# Antibody Fv edits against methylated-DNA--protein-cysteine methyltransferase

The target was methylated-DNA--protein-cysteine methyltransferase from core chlorophytes.

Target sequence: MTIDRPPTAYEERVYTMCSAIPKGRVTTYGDMAKALSPPSCARAVGQAMRRNPFAPKVPCHRVVASDLKLGGFKGSWGTETANVKLKRQMLLEEGVEIEGDLIGRHCVVRAGELQRLVAGKK

Starting Fv, numbered sequentially along each chain: VH: EVQLVQSGAEVKKPGSSVKVSCKASGYTFTNYPIHWVRQAPGQGLEWIGYIIPRLGITKYAQKFQGRVTLTSDKSTSTAYMELSSLRSEDTAVYYCAREILGLRAFDVWGQGTTVTVSS VL: DIQMTQSPSSLSASVGDRVTITCRASEHINYFLSWYQQKPGKVPKLLIYNADNLAEGVPSRFSGSGSGTDFTLTISSLQPEDVATYYCQHNSVDTSTFGQGTRLEIK

The predicted pose of the binder on its target:
């Protein structure tokens, strides 16, 4: 998923926030959107994640839908079985609790905590 | 051709700091993480940390947290490693290396910079 | 942090021998492991990535295997130019860890 153009300023803010998500944790597109300054929407965050040229160092695999299921946006999911399997493997390596395709609620970083993590990273 | 060219050897006194440079050419510098790895004489490879130049995002090995700072200058395609409060056990060859993200591996290495810490 | 332990620490083998070096991770790392070769006086060179994929330009006598915690680098028929120290590496989002190295000599 390599994009030839450099990231936009918005995309860089999303990627910086994504990098604050700790090992063993996930957040949702909606929580990221709420945590951004200025706030955004889940769809825009998802589009930025889909274009992420720094995966996995910018860990887009740590971002999931609000229902806490493994998956991506619909557009990427045309080939999604292999992508979801890799995402699952990466999250399991990191210690995220997954039962079936459902992420454990204890692993979720909500918008407020995410904002504090970003501020602490400087 | 992809290259990482590092700054020259350094001799330092204990308690001082060293800043090693790593100039990249032949690729889009800002798109790839740059890692730093050191190797003390007769010893193995030891990972120090990485930087993603476009975003300024860094990660450090716990052993070096608080003593190492990784930076980069996008305009000159140069990454820097600064190590402070030097001790004799910091004597080593310091390498920079480029990661290819899909491989999770370091495909291009700088030539190394010898840092000697002595009284 | 994850520890990577190689065995043996050193070995001597004859030209033509099959050589096996192992690497054990202290935690399950799936297949996210690389192998590097460092010849005397040279910088490290990538041999294997993702446990079993040969890097470009690496001779086919090198192969990798394993998953989870136990990994193996194999040289099917040792050549004189294979004298080097070999390192395994786990590389993740948050950290990277090298094994302590395995020194290989010709006897």
């Amino acid at each position: 998923m390599t994009i030839d153009r450099p990231p936009t300023a918005y995309e860089e803010r999303v990627y910086t926030m994504c990098s604050a998500i700790p090992k063993g944790r996930v957040t949702t597109y909606g929580d990221m959107a709420k945590a951004l300054s200025p706030p955004s929407c889940a769809r825009a965050v998802g589009q930025a994640m889909r274009r992420n040229p720094f995966a996995p160092k910018v860990p887009c695999h740590r971002v999931v839908a609000s229902d806490l299921k493994l998956g991506g946006f619909k557009g990427s999911w045309g080939t999604e079985t292999a992508n979801v399997k890799l995402k699952r493997q990466m999250l399991l390596e990191e210690g995220v609790e997954i039962e079936g395709d459902l992420i454990g609620r204890h692993c979720v970083v909500r918008a407020g905590e995410l904002q504090r993590l970003v501020a602490g990273k400087k | 051709e992809v290259q990482l060219v590092q700054s020259g050897a350094e001799v330092k006194k204990p308690g001082s700091s060293v800043k090693v440079s790593c100039k990249a050419s032949g690729y889009t510098f800002t798109n790839y993480p740059i890692h730093w790895v050191r190797q003390a004489p007769g010893q193995g490879l030891e990972w120090i940390g990485y930087i993603i130049p476009r975003l300024g995002i860094t990660k450090y090995a716990q052993k070096f947290q608080g003593r190492v700072t990784l930076t980069s200058d996008k305009s000159t395609s140069t990454a820097y490693m600064e190590l402070s409060s030097l001790r004799s056990e910091d004597t080593a060859v310091y390498y920079c290396a480029r990661e290819i993200l899909g491989l999770r591996a370091f495909d291009v290495w700088g030539q190394g910079t010898t840092v000697t810490v002595s009284s | 942090d994850i520890q990577m332990t190689q065995s043996p620490s050193s070995l001597s083998a004859s030209v033509g021998d099959r050589v096996t070096i192992t690497c054990r991770a202290s935690e399950h790392i799936n297949y996210f492991l690389s192998w590097y070769q460092q010849k005397p006086g040279k910088v490290p060179k990538l041999l294997i990535y993702n446990a079993d994929n040969l890097a470009e330009g690496v001779p086919s006598r090198f192969s990798g295997s394993g998953s989870g915690t136990d990994f193996t680098l194999t040289i099917s028929s040792l050549q004189p130019e294979d004298v080097a120290t070999y390192y395994c590496q786990h590389n993740s989002v948050d950290t990277s860890t090298f094994g302590q190295g395995t020194r290989l000599e010709i006897k």

None of these antibodies was made or assayed, so all structures and binding effects are predictions.

## Trial 1

The sequence containing heavy-chain leucine 55 to lysine was predicted to bind far more loosely than the starting design, which remained the current lead. Leu55, in CDR-H2, had packed against target Glu12, Tyr15 and Phe54. The variant had no reliable pose, but a charged side chain probably suited this largely aromatic patch poorly.

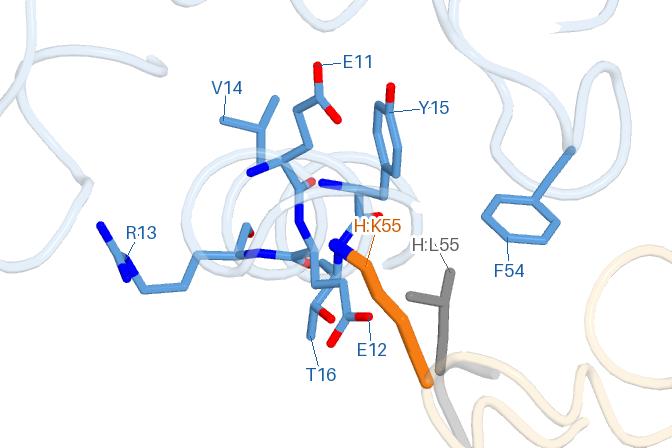
Heavy-chain leucine 55 to lysine, overlaid on the earlier pose near target Glu12, Tyr15 and Phe54, with the old side chain gray, the new one orange and the target blue. The close-ups each come from a single predicted structure, whose polar contacts are dashed; the text follows the consensus of the predictions, so the two can differ.

## Trial 2

In silico, light-chain phenylalanine 32 to arginine lowered affinity sharply, and it was dropped. Phe32, in CDR-L1, had rested on target Leu86, Met90 and Glu93. The variant could not be placed with confidence. Any attraction to Glu93 presumably failed to offset losing a ring against two hydrophobic residues.

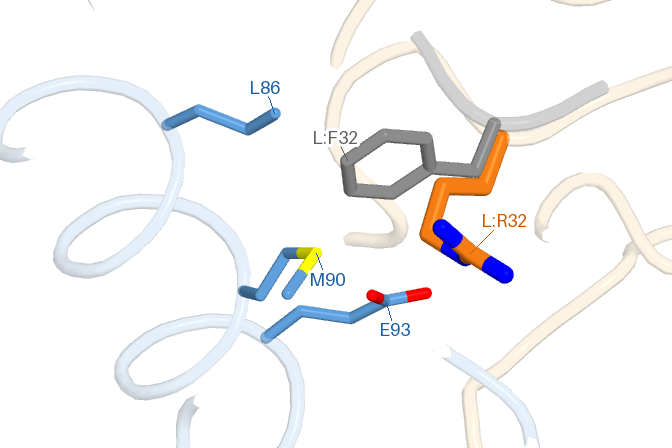
Light-chain phenylalanine 32 to arginine, overlaid on the earlier pose beside target Leu86, Met90 and Glu93.

## Trial 3

Introducing heavy-chain arginine 54 to phenylalanine, heavy-chain isoleucine 57 to valine and light-chain phenylalanine 32 to tryptophan raised predicted binding, and this became the current lead.

The new ring at 54 kept target Pro7 and Phe54 and traded Pro6 for Glu12. Val57 touched target Ser19, as isoleucine had, while Trp32 retained only Leu86. Light-chain Asn30 gained a hydrogen bond to target Gln89, but light-chain His90 lost one to Glu93. These mixed changes did not clearly explain the gain or single out an edit.

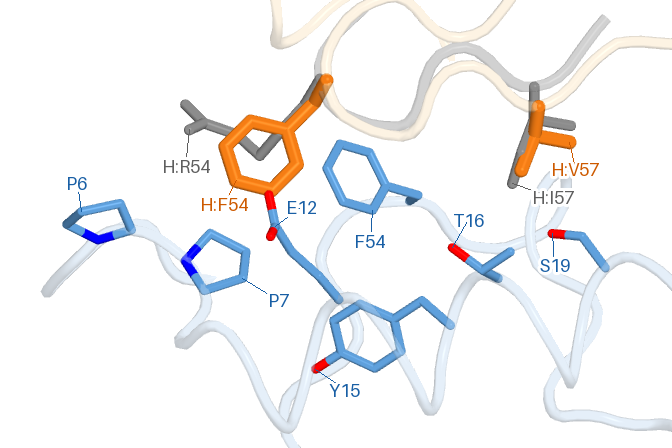
Heavy-chain arginine 54 to phenylalanine and isoleucine 57 to valine, with target Pro7, Glu12, Ser19 and Phe54.

## Trial 4

The sequence containing heavy-chain isoleucine 52 to methionine, heavy-chain leucine 55 to glycine and light-chain valine 93 to proline was predicted to bind much more loosely and was discarded. Ile52 had contacted target Phe54 and Lys57, Leu55 the Tyr15 patch, and Val93 target Pro56, Lys57 and Pro59. No dependable pose emerged. Disturbing three hydrophobic contacts together may have been too much, though their separate costs were unknown.

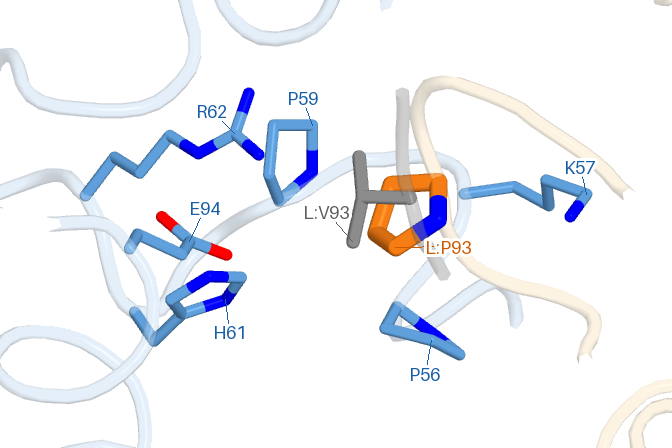
Light-chain valine 93 to proline, with target Pro56, Lys57, Pro59 and Arg62.

## Trial 5

In silico, heavy-chain phenylalanine 54 to arginine with light-chain asparagine 30 to isoleucine raised affinity, and both edits entered the current lead.

The restored arginine kept the ring's contacts with target Pro7, Glu12 and Phe54 and added a salt bridge to Glu12. Ile30 gave up hydrogen bonds to target Gln89 and Glu93 but still lay against Gln89. Light-chain Trp32 also reached target Met90, and light-chain Val93 reached Arg62. The salt bridge or the added packing could have helped.

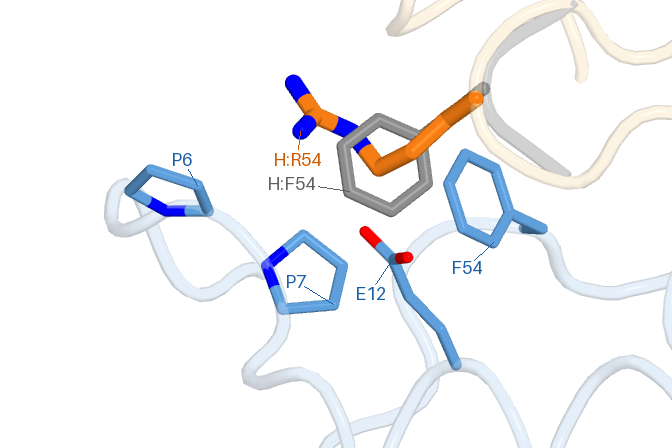
Heavy-chain phenylalanine 54 to arginine, with target Pro6, Pro7, Glu12 and Phe54.

## Trial 6

Introducing heavy-chain arginine 54 to lysine greatly lowered predicted binding, so arginine stayed. Lysine preserved the salt bridge to target Glu12 and the contact with Phe54, but lost Pro7. Charge alone was evidently insufficient. Arginine and phenylalanine had both reached Pro7, suggesting that a broad, flat group mattered here.

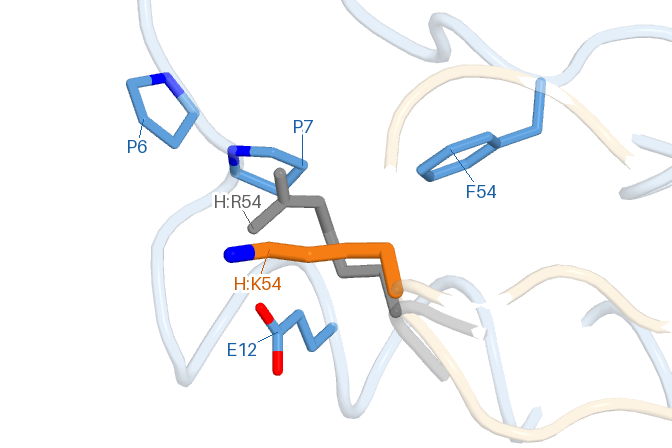
Heavy-chain arginine 54 to lysine, with target Pro7, Glu12 and Phe54.

## Trial 7

The sequence containing heavy-chain glutamate 99 to asparagine was predicted to bind far more loosely and was not kept. Glu99, in CDR-H3, had formed a salt bridge with target Lys57, which the shorter, neutral asparagine only grazed. Heavy-chain Leu101 also lost contact with that lysine. The missing charge pair was the likeliest cause.

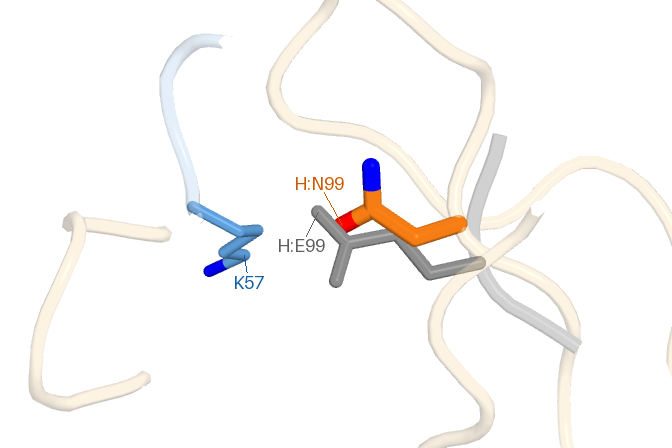
Heavy-chain glutamate 99 to asparagine, beside target Lys57.

## Trial 8

In silico, heavy-chain lysine 59 to aspartate, light-chain isoleucine 30 to arginine and light-chain aspartate 94 to arginine together lowered affinity sharply. None was carried forward.

Asp59 lost lysine's hydrogen bond to the target Ser19 backbone, although it removed a like-charge pairing with Lys121. Arg94 brought positive charge back near Lys121 and forfeited the salt bridge to target Arg62. Arg30 lay against target Gln89 and Glu93, while light-chain Trp32 and Val93 lost some packing. Several of these changes could have contributed.

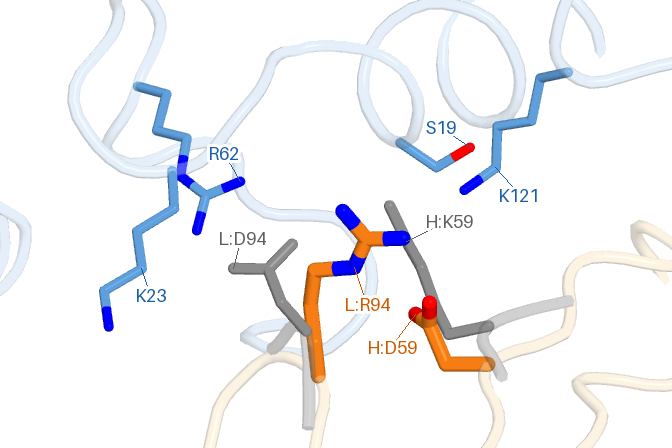
Light-chain aspartate 94 to arginine and heavy-chain lysine 59 to aspartate, with target Ser19, Lys23, Arg62 and Lys121.

## Trial 9

Introducing light-chain aspartate 94 to serine lowered predicted binding, and aspartate was retained. Serine, in CDR-L3, made no lasting contact in place of the salt bridge to target Arg62. New contacts elsewhere, including a hydrogen bond from light-chain His28 to target Glu93, did not compensate. With the previous trial, this suggested a preference for an acid at 94.

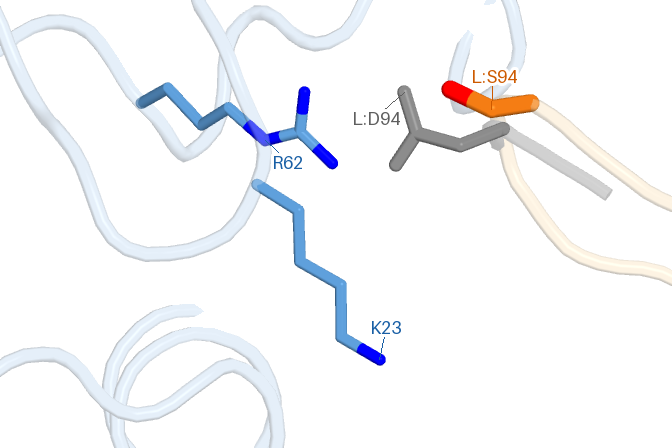
Light-chain aspartate 94 to serine, with target Lys23 and Arg62.

## Trial 10

The sequence containing heavy-chain leucine 101 to glycine, light-chain isoleucine 30 to threonine and light-chain leucine 33 to valine was predicted to bind about as tightly as the current lead, which stood.

Gly101 gave up target Phe54 and Lys57, but heavy-chain Leu103 came against Pro56 and Lys57. Thr30 kept target Gln89, added Met90 and hydrogen-bonded to Glu93. Neither residue at 33 engaged the target consistently. Gains and losses may have cancelled.

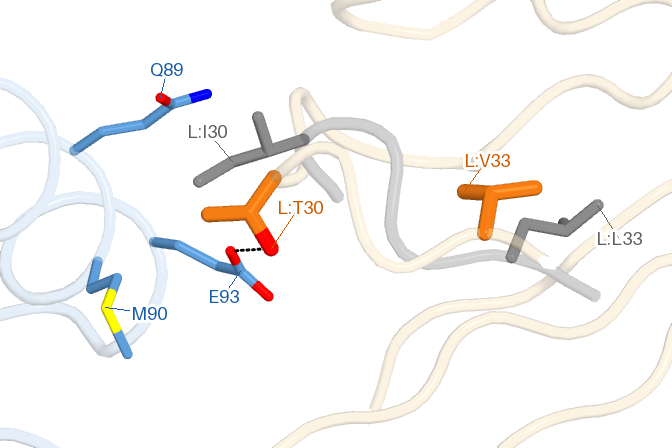
Light-chain isoleucine 30 to threonine and leucine 33 to valine, with target Gln89, Met90 and Glu93.

## Trial 11

In silico, heavy-chain histidine 35 to tryptophan, light-chain histidine 90 to alanine and light-chain valine 93 to glutamate lowered affinity greatly, and all were dropped. His35 had only brushed target Lys57, and His90 target Glu93, whereas Val93 had sat against Pro56, Lys57, Pro59 and Arg62. The variant's pose was uncertain. A charge among the prolines or crowding by tryptophan could each have hurt.

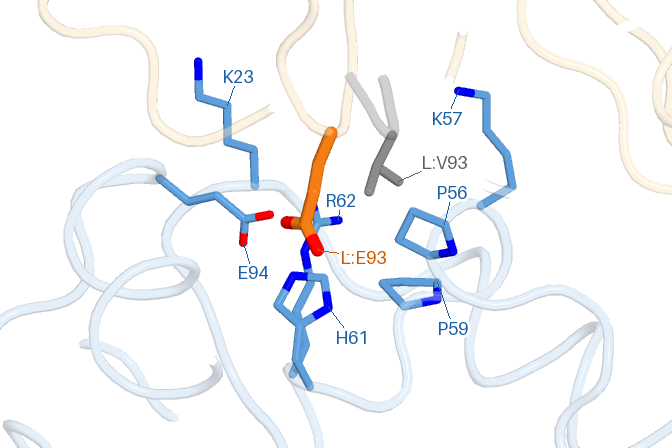
Light-chain valine 93 to glutamate, overlaid on the earlier pose near target Pro56, Lys57, Pro59 and Arg62.

## Trial 12

Introducing heavy-chain glycine 102 to aspartate raised predicted binding, giving a new current lead. Neither residue made steady contact with the target, and light-chain Trp32 lost target Leu86, so the contacts did not explain the gain. Replacing a flexible glycine may have steadied CDR-H3, but that was conjecture.

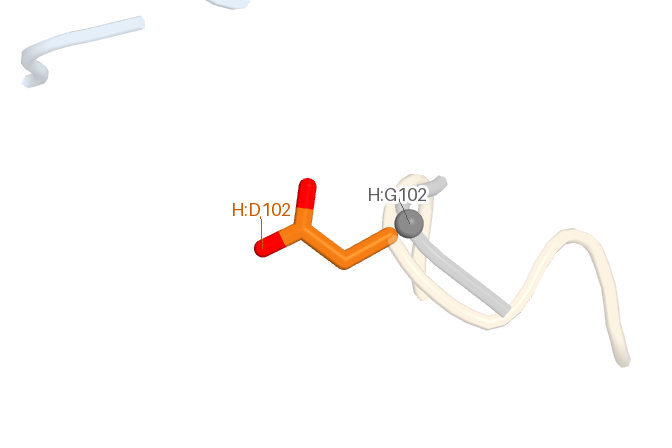
Heavy-chain glycine 102 to aspartate, with no target residue near enough to draw.

## Trial 13

The sequence containing heavy-chain leucine 101 to serine and heavy-chain arginine 104 to asparagine was predicted to bind more loosely and was set aside. Leu101 had packed on target Phe54 and Lys57, while serine only skimmed Pro53 through Pro56. Arg104 had grazed target Pro56, and Asn104 hydrogen-bonded to Lys57. Unlike in trial 10, heavy-chain Leu103 did not fill in, which might explain the loss, though neither edit was tried alone.

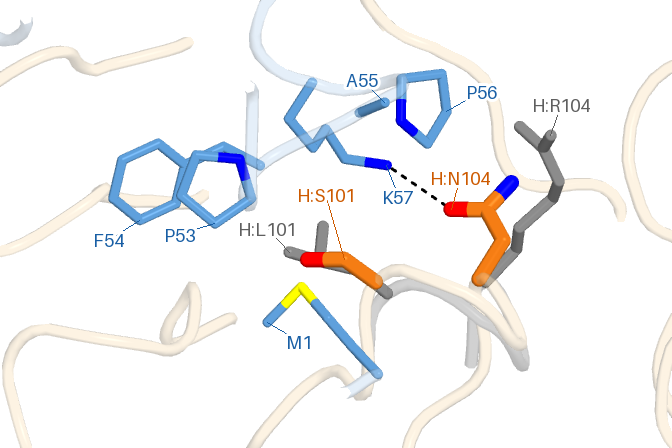
Heavy-chain leucine 101 to serine and arginine 104 to asparagine, with target Pro53, Phe54, Pro56 and Lys57.

## Trial 14

In silico, heavy-chain isoleucine 100 to leucine left affinity about the same, and it was not adopted. Neither side chain held a contact with the target, so this conservative swap probably had little to disturb.

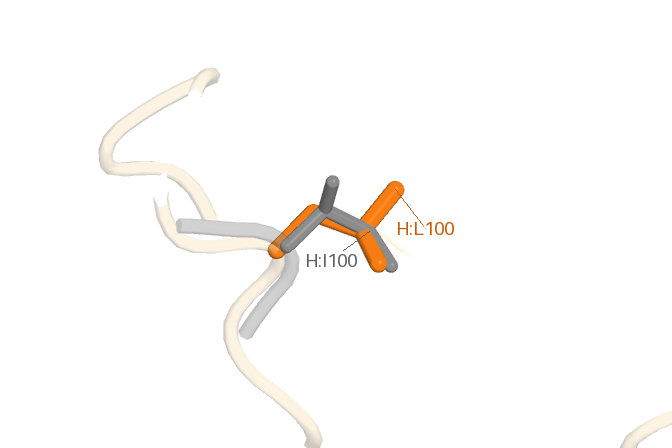
Heavy-chain isoleucine 100 to leucine, with no target residue close enough to show.

## Trial 15

Introducing heavy-chain alanine 105 to glycine left predicted binding essentially intact, and the current lead stayed. Position 105 had no stable target contact either way. Heavy-chain Leu101 released target Lys57 while Leu103 picked up Pro56 and Lys57, again suggesting that one leucine could partly cover for the other.

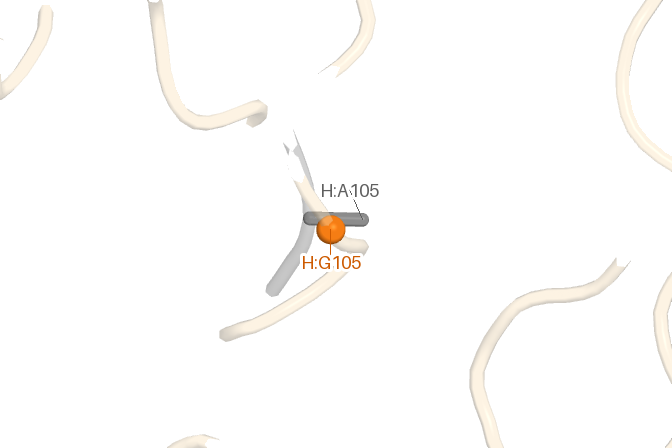
Heavy-chain alanine 105 to glycine, with no target residue within drawing range.

## Trial 16

The sequence containing heavy-chain valine 57 to tyrosine and light-chain isoleucine 30 to alanine was predicted to bind far more loosely and was not kept.

Val57 had fitted against target Thr16 and Ser19. Tyrosine left Thr16, reached Lys121 and hydrogen-bonded to the Ser19 backbone, while heavy-chain Lys59 lost its own bond there. Ala30 gave up nearly all of isoleucine's packing on target Gln89, Met90 and Glu93. Extra bulk at 57, too little at 30, or both could have been responsible.

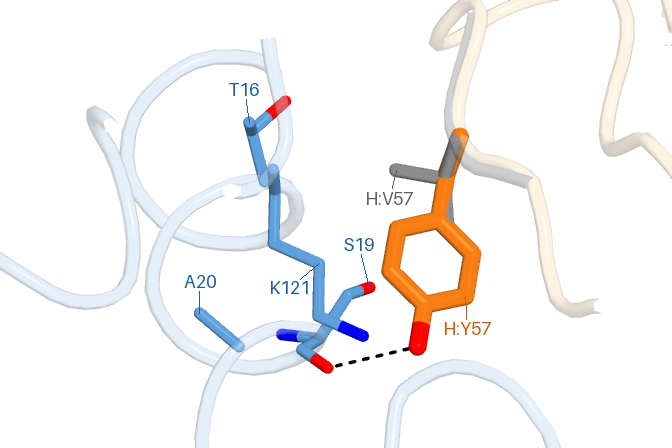
Heavy-chain valine 57 to tyrosine, with target Thr16, Ser19 and Lys121.

## The resulting design

The best design came from trial 12 and was predicted to bind far better than the start, with a confidently modelled interface. It carried heavy-chain isoleucine 57 to valine and glycine 102 to aspartate, plus light-chain asparagine 30 to isoleucine and phenylalanine 32 to tryptophan.

Final Fv: VH: EVQLVQSGAEVKKPGSSVKVSCKASGYTFTNYPIHWVRQAPGQGLEWIGYIIPRLGVTKYAQKFQGRVTLTSDKSTSTAYMELSSLRSEDTAVYYCAREILDLRAFDVWGQGTTVTVSS VL: DIQMTQSPSSLSASVGDRVTITCRASEHIIYWLSWYQQKPGKVPKLLIYNADNLAEGVPSRFSGSGSGTDFTLTISSLQPEDVATYYCQHNSVDTSTFGQGTRLEIK

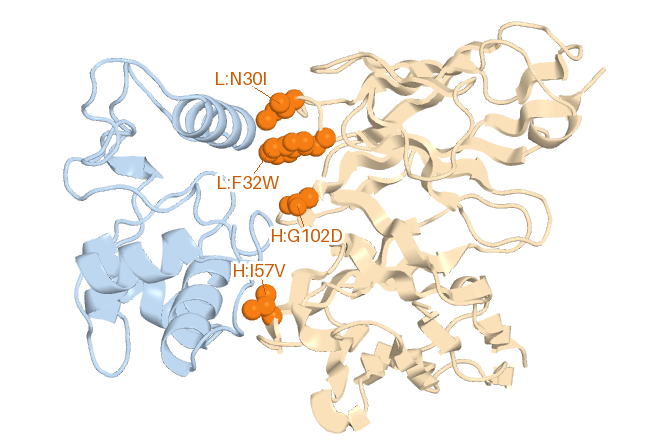
The whole final complex, with the target pale blue, the Fv pale orange and side chains differing from the start as orange spheres.

## What the predictions favored

The predictions favored three salt bridges, each backed by a single-edit trial: heavy-chain Arg54 to target Glu12, heavy-chain Glu99 to target Lys57, and light-chain Asp94 to target Arg62. Position 54 seemed also to need arginine's reach to Pro7. Target Lys57 was a hub, further held by heavy-chain Tyr50 and Leu101 and by hydrogen bonds from light-chain Asn91 and Ser92.

Around these, the models favored heavy-chain Leu55 on target Tyr15 and Phe54, and an aromatic ring at light-chain 32 near target Met90. Combined edits pointed more tentatively to compact side chains at heavy-chain 57 and light-chain 93, a branched one at light-chain 30, and a CDR-H3 leucine near target Lys57. Aspartate at heavy-chain 102 helped without a clear contact.

The changes to avoid, by these predictions, were positive charge at heavy-chain 55 or light-chain 32, lysine at heavy-chain 54, and loss of the acid at heavy-chain 99 or light-chain 94.